Designing a minibinder against thiamine diphosphokinase

The target is thiamine diphosphokinase from Eubacteriales Family XIII. Incertae Sedis, possibly just one domain of the protein.

Target sequence: MSKKCLIILSYVDHPSDRLLYQLTEDADYIICADGGQMIARNFNIIPDAVIGDFDSTTIDQRFDCLYITYPSEKDLTDAEASLNHAIEMNCDNITFYGGIGGRLDHMLGNISILSKFTERGITVRFMDDSNYLTMITNGSINLPNSRRYKYFGVVPYDSEAKGVTITGAKYELHNVDMKRTGTLGISNEITGSYARVTVKKGTLLIARSRDTEPQK

Starting binder, 93 residues: MAKPKLNIIIKDGNLLVVEVDPDGRIRPSDYVELRAPLSMPLDKIAEYVARFIRRRGLSLDDINSVSVDPDDDGLEEYLRRFLERLRELFRRR

The two are predicted to dock like this:
């Protein structure tokens, strides 16, 4: 039986209660990474653990939960440390709330975490109210239609992905080889109850999103 | 590489599980600490600590020391009850 973990990260673009409460209700275990504890506090969510460096785990002990301190000199990000703890708690389906946008180097590091743990057979995704990011390797995923994320995109993670098939979408593909240097797979939409994305050989980043409001 | 050891300490209203090197030395820059407030139910703390130990490839034999700081008869009784519960969890897997 799959055990689900929610990890609340410190950077969340425009956090709101609707998605967060749905994720909290669905989770078997809740972790706050560093400043993610402030988001949990603001939304009255009690985590099972708070993970971070000495300052983030000792300054404000408001929750009746575990506090796990890692040395600040470790090479692990708070996201990876939290994911390791989730695996230690026997979780195999991990949702990060946040970690999309903000500092670009942190976001790129989060994509590396997707690659590392997807190769290990751990289901990992990043979500916020506007964006969703996950990865598949040599396999398939069903993307349920959602009012939250109007669009989806499929991008090779490596230089090329072979045998890409997309069904149930506005722009379908049948056994197409996609190059990392192209933009063939972006700005798609799900037409029915779900779309299905398959890759025969290679790794795909799968992003779901909504329009942001125009400046001005 | 030799497996780390664990110190279990009750201090400042918390149960601490501190990872130490094989010699029992604590290096502030290298240690990992799990801290649980004693207001949490004892059984919950024991369950989390048991999972923590097992998943890191450790056993109860890897506990280097247990202590209460400062000495307190009530907290020593608490620690005894905690250790009994922890041993029970390892007997049942």

The site centers on the target's strand from Leu66 to Thr69, with neighboring loops and a helix bearing Glu88 and Met89. The binder starts with its third strand alongside that strand and its first helix near Glu88. All structures and binding effects here are computed, not measured.

1. S29T+D30N changes binder loop residues that only graze target Pro71 and, for Ser29, Glu73. Predicted binding is essentially unchanged, and the starting design stays. Both new residues still just brush Pro71, probably too peripheral a contact to matter.

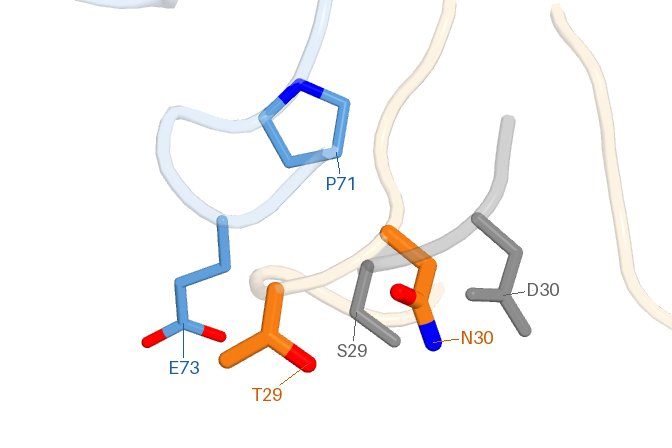
S29T+D30N near target Pro71 and Glu73, with old side chains gray, new ones orange and target residues blue. In every panel, a dashed line is a polar contact in that particular model; the text follows the consensus of the predictions, so the two can differ.

2. R35V+S39H replaces Arg35, which hydrogen-bonds to target Thr57 and Gln61 and pairs its backbone with Tyr67, and Ser39, which hydrogen-bonds to target Asp64. The variant is expected to be a weaker binder and is dropped. It has no reliable pose, so the cause is uncertain, though valine lacks arginine's reach.

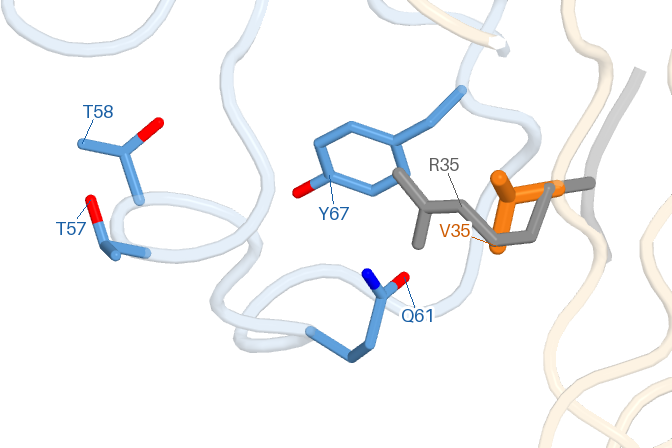
R35V beside target Thr57, Thr58, Gln61 and Tyr67.

3. N14V+L34F alters Asn14, at the fringe of target Gln61, and Leu34, which rests on target Leu66. The pair is predicted to impair binding and is not kept. The model cannot place the binder confidently; a ring may fit poorly against Leu66, but neither change is tested alone.

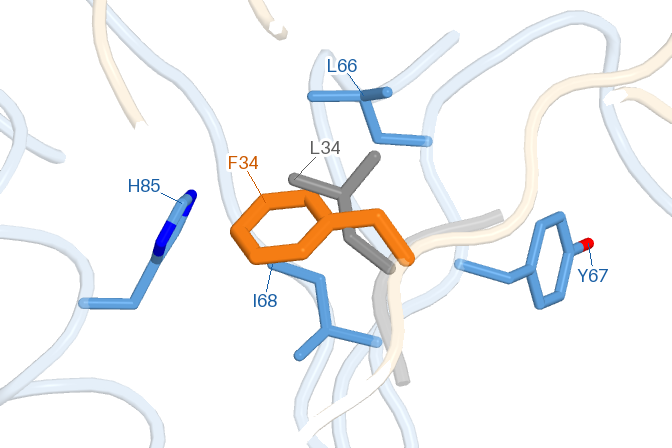
L34F with target Leu66, Tyr67, Ile68 and His85.

4. S39P+Y48W changes Ser39, the partner of target Asp64, and Tyr48, which lies against target Tyr29 and Leu66. Predicted binding is weaker, so the starting design remains. No dependable pose emerges. Proline's rigidity or tryptophan's bulk could be responsible.

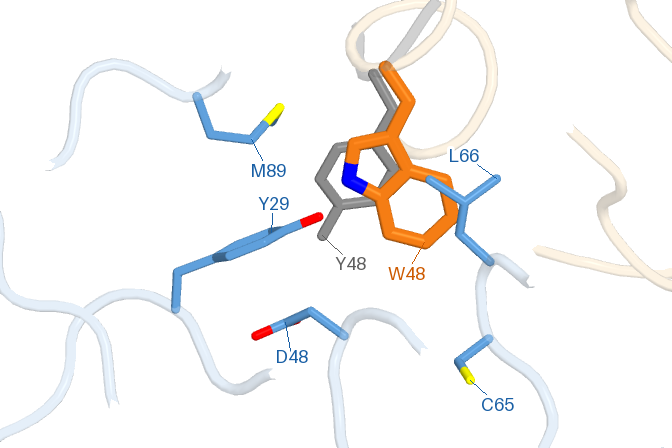
Y48W among target Tyr29, Asp48, Cys65, Leu66 and Met89.

5. R35M+Y48H replaces Arg35, with its bonds to target Thr57 and Gln61, and Tyr48, on target Tyr29 and Leu66. This is predicted to improve binding and becomes the best design so far. The pose shifts: Met35 keeps the backbone pairing and contacts target Phe54, Arg62 and Tyr67, while His48 meets target Leu66 and Met89. A long nonpolar chain and a smaller ring may let the strands settle together, as binder Glu33 also gains hydrogen bonds to target Thr69.

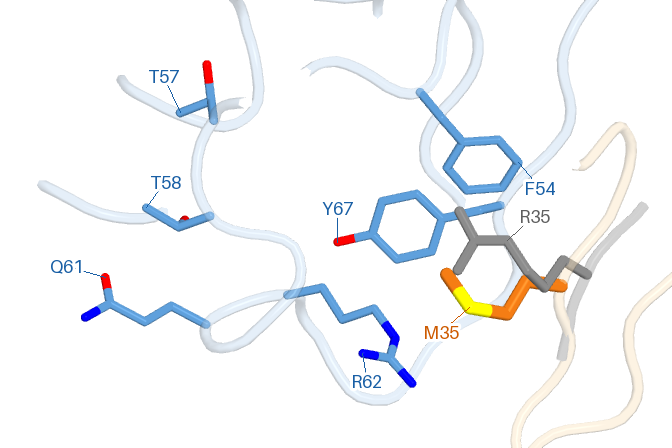
R35M with target Phe54, Thr57, Thr58, Gln61, Arg62 and Tyr67.

6. E33Y+F52S changes Glu33, which bonds to target Thr69 and touches Pro71, and Phe52, which only skims Thr69. The combination is computed to be favorable and is carried forward. Tyr33 retains just the backbone pairing, and Ser52 has no lasting contact. The binder moves again, bringing its Val32 to target Asp55 and its Arg56 to target Thr69 and Pro71. The gain may come from this repositioning.

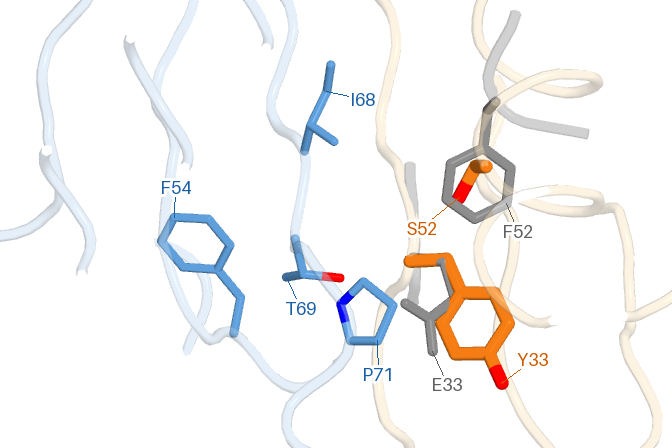
E33Y+F52S near target Phe54, Ile68, Thr69 and Pro71.

7. Y31E+R56F replaces Tyr31, lying on target Asp53, and Arg56, which bonds to the backbone of target Thr69 and touches Pro71. Predicted binding is stronger, making this the best design so far. Phe56 covers target Thr69, Tyr70 and Pro71, a plausible benefit because aromatic rings sit well against proline and tyrosine. Glu31 reaches target Thr69 but puts a like charge near Asp53, and binder Pro28 gains a backbone bond to target Ser56.

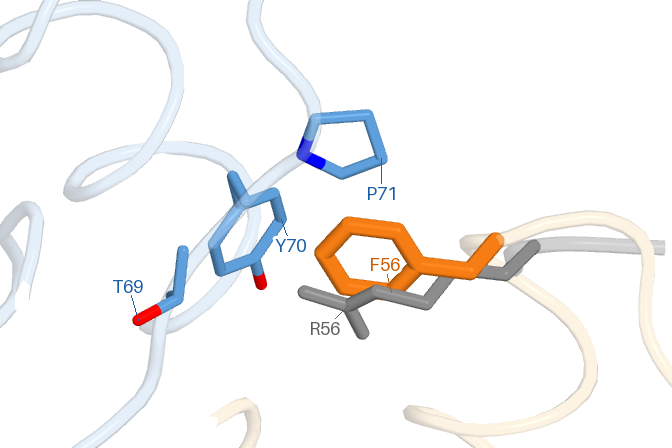
R56F with target Thr69, Tyr70 and Pro71.

8. V32N+Y33T+R55W alters three binder residues. Val32 contacts target Phe54, Asp55 and Thr69, Tyr33 pairs with Thr69, and Arg55 lies on target Tyr70 and Pro71 while salt-bridging Glu88. The variant is expected to be a much weaker binder and is discarded. Thr33 stays paired, but Asn32 loses the backbone bond to Phe54, and Trp55 reaches target Lys74 while giving up the salt bridge. The binder's loop also releases target Ser56, so several losses probably add up.

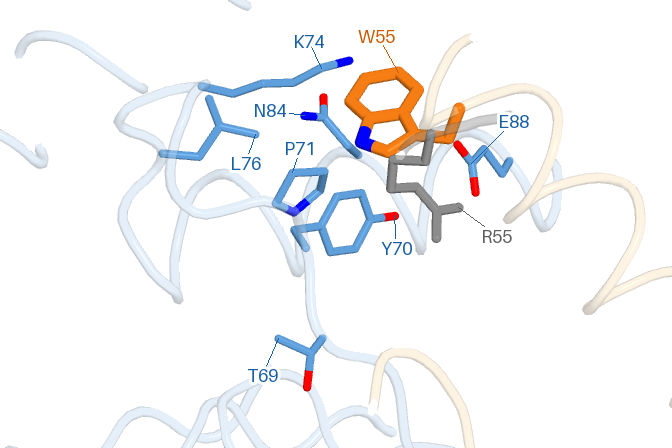
R55W amid target Thr69, Tyr70, Pro71, Lys74, Leu76, Asn84 and Glu88.

9. L34I+R55K+F56N changes Leu34, on target Leu66, and Arg55 and Phe56, both on target Tyr70 and Pro71. It is predicted to diminish binding and is set aside. Lys55 forms salt bridges with target Glu73 and Glu88 but leaves Pro71, Asn56 retains only Pro71, and Ile34 hardly reaches Leu66. Charge pairing apparently cannot make up for the lost packing.

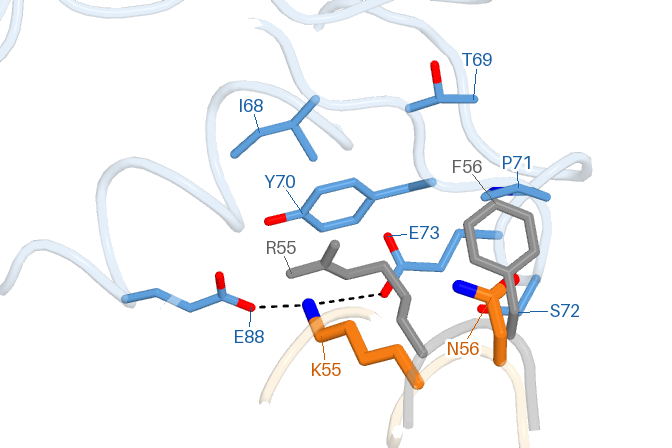
R55K+F56N with target Ile68, Thr69, Tyr70, Pro71, Ser72, Glu73 and Glu88.

10. E31F+L34D replaces Glu31, near target Asp53 and Thr69, and Leu34, against target Leu66. The result is computed to be strongly unfavorable and is not kept. Phe31 rests on Asp53, Asp34 makes only glancing contacts, and binder Pro28 loses its bond to target Ser56. A carboxylate facing a nonpolar surface is the likelier problem.

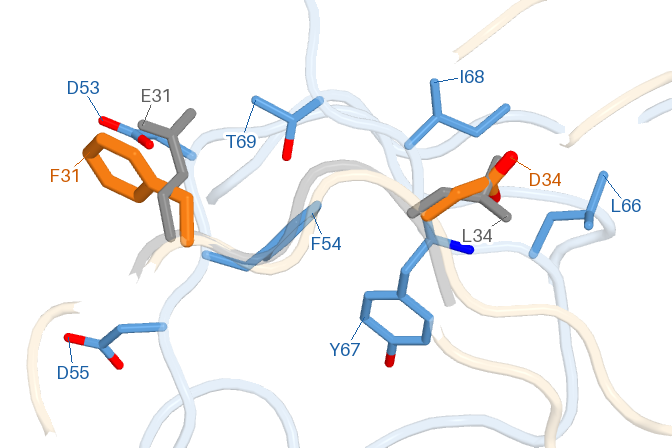
E31F+L34D with target Asp53, Phe54, Asp55, Leu66, Tyr67, Ile68 and Thr69.

11. S29A+R55Q changes Ser29, which brushes target Asp55 and Ser56, and Arg55, which spans target Tyr70, Pro71 and Glu88. Predicted binding is far weaker, and variant 7 remains the best design so far. Ala29 makes no stable contact, Gln55 keeps only Tyr70, and the binder's loop loses backbone pairing with target Phe54 and Ser56. Glutamine, shorter and neutral, probably anchors the helix less well.

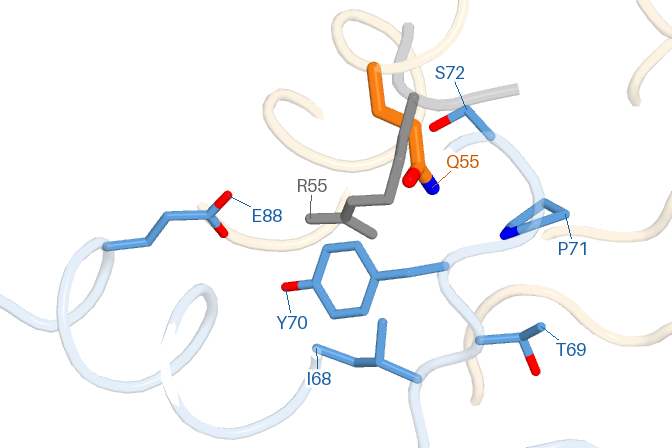
R55Q with target Ile68, Thr69, Tyr70, Pro71, Ser72 and Glu88.

12. P37V+R55Y replaces Pro37, seated on target Asp64 and Cys65, and Arg55, the partner of target Glu88. This is predicted to impair binding severely and is dropped. The pose is too uncertain to interpret, although tyrosine cannot supply the salt bridge.

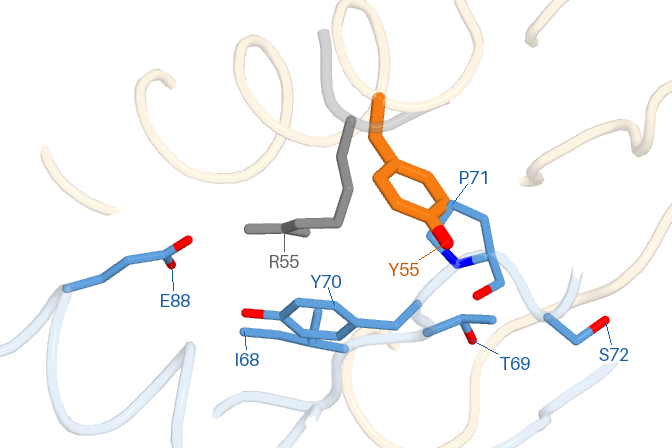
R55Y laid onto the earlier design's pose, with target Ile68, Thr69, Tyr70, Pro71, Ser72 and Glu88.

13. N7H+Y33I+L60A changes Asn7 and Leu60, neither in regular contact with the target, and Tyr33, paired with target Thr69. Predicted binding is about the same, so variant 7 stays. Ile33 preserves the pairing, suggesting that the backbone matters more here than the ring. Binder Asp30 loses its bond to target Ser56 at no evident cost.

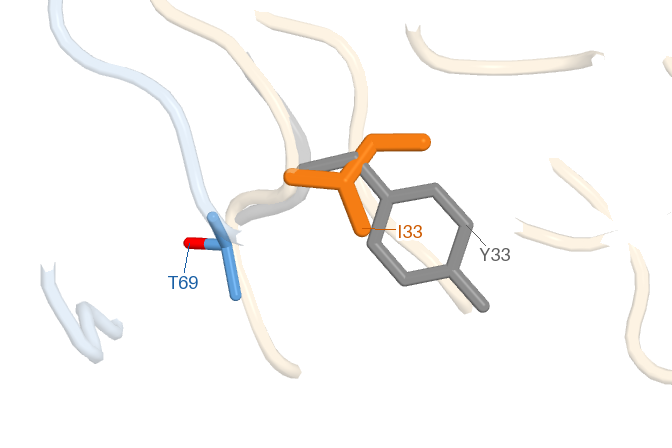
Y33I beside target Thr69.

14. V32L+A36G+P37E alters Val32, on target Phe54 and Asp55, Ala36, at the edge of target Leu66, and Pro37, on target Asp64 and Cys65. The variant is expected to be a far weaker binder and is discarded. No trustworthy pose is found. Glycine may loosen the strand, glutamate may repel Asp64, or leucine may fit poorly.

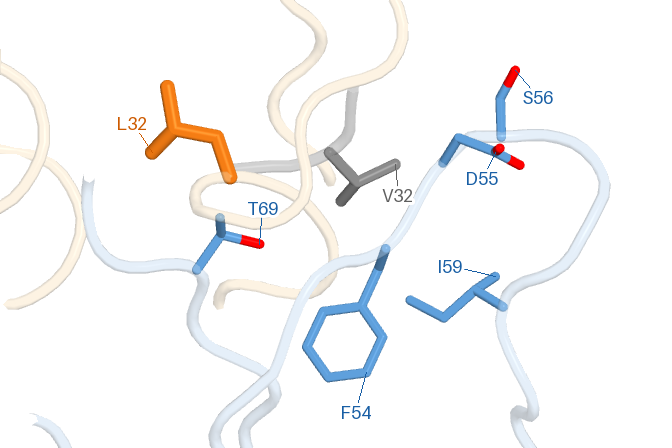
V32L laid onto the earlier design's pose, with target Phe54, Asp55, Ser56, Ile59 and Thr69.

15. L6V+E31P+L75Y changes Leu6 and Leu75, which lack persistent target contacts, and Glu31, which touches target Thr69 and lies near Asp53. It is predicted to boost binding and becomes the best design so far. Val6 and Tyr75 stay off the interface, and Pro31 only grazes target Phe54 and Asp55. Proline removes the like charge and may stiffen the loop, though the other changes could contribute.

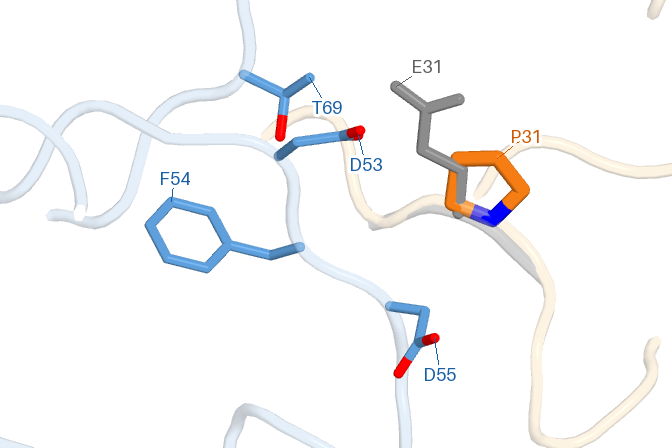
E31P with target Asp53, Phe54, Asp55 and Thr69.

16. V32I+R55F replaces Val32, nestled against target Phe54, Asp55 and Ser56, and Arg55, which bonds to target Tyr70 and Glu88. The pair is computed to be unfavorable and is not kept. Ile32 retains its backbone bonds and trades Ser56 for target Ile59. Phe55 contacts target Tyr70, Pro71 and Lys74 but loses arginine's hydrogen bond and salt bridge, the more probable cause.

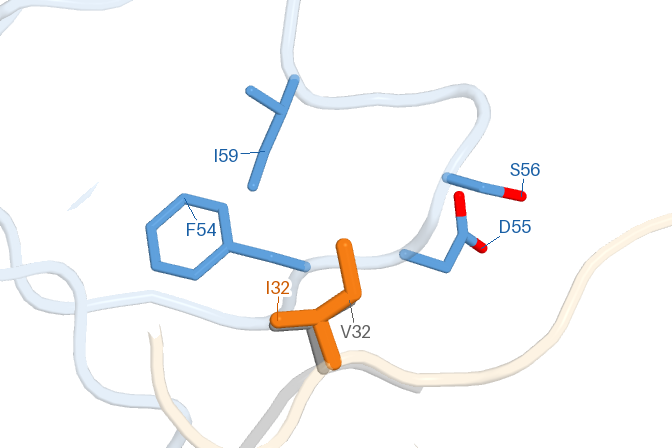
V32I with target Phe54, Asp55, Ser56 and Ile59.

The best design overall is variant 15, carrying L6V+Y31P+E33Y+R35M+Y48H+F52S+R56F+L75Y. Its interface is modelled confidently, and its predicted binding is far stronger than the starting design's.

Final sequence: MAKPKVNIIIKDGNLLVVEVDPDGRIRPSDPVYLMAPLSMPLDKIAEHVARSIRRFGLSLDDINSVSVDPDDDGYEEYLRRFLERLRELFRRR

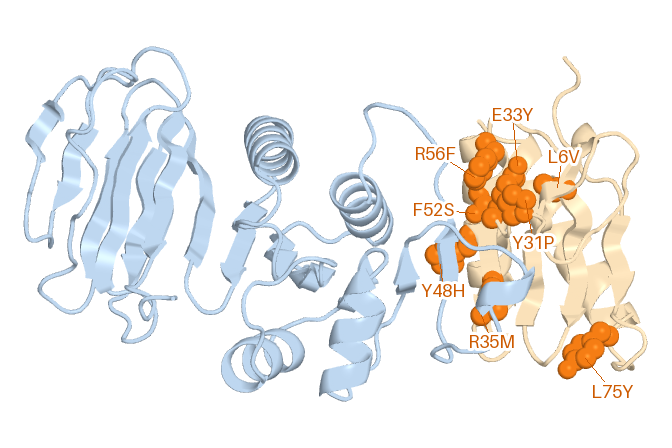
The whole final complex, with the target pale blue, the binder pale orange and side chains that differ from the start as orange spheres.

The predictions favor a binder that pairs its backbone with the target's, through Val32 to target Phe54, Tyr33 to Thr69 and Met35 to Tyr67. Around that pairing they favor nonpolar side chains: compact valine at binder position 32, leucine at 34 against target Leu66, long methionine at 35 against Ile59 and Tyr67, and proline at 37 against Asp64 and Cys65. Position 33 accepts tyrosine or isoleucine, and proline suits 31.

On the binder's helix, they favor histidine at 48 against target Leu66 and Met89, phenylalanine at 56 over Thr69 to Pro71, and arginine at 55, which both covers Tyr70 and Pro71 and salt-bridges Glu88. Every variant replacing Val32, Leu34, Pro37 or Arg55 has weaker predicted binding, though each includes other changes, so individual preferences remain inferences. The predictions argue against acidic side chains facing target Leu66, Asp53 or Asp64, and against giving up the reach and charge of binder Arg55.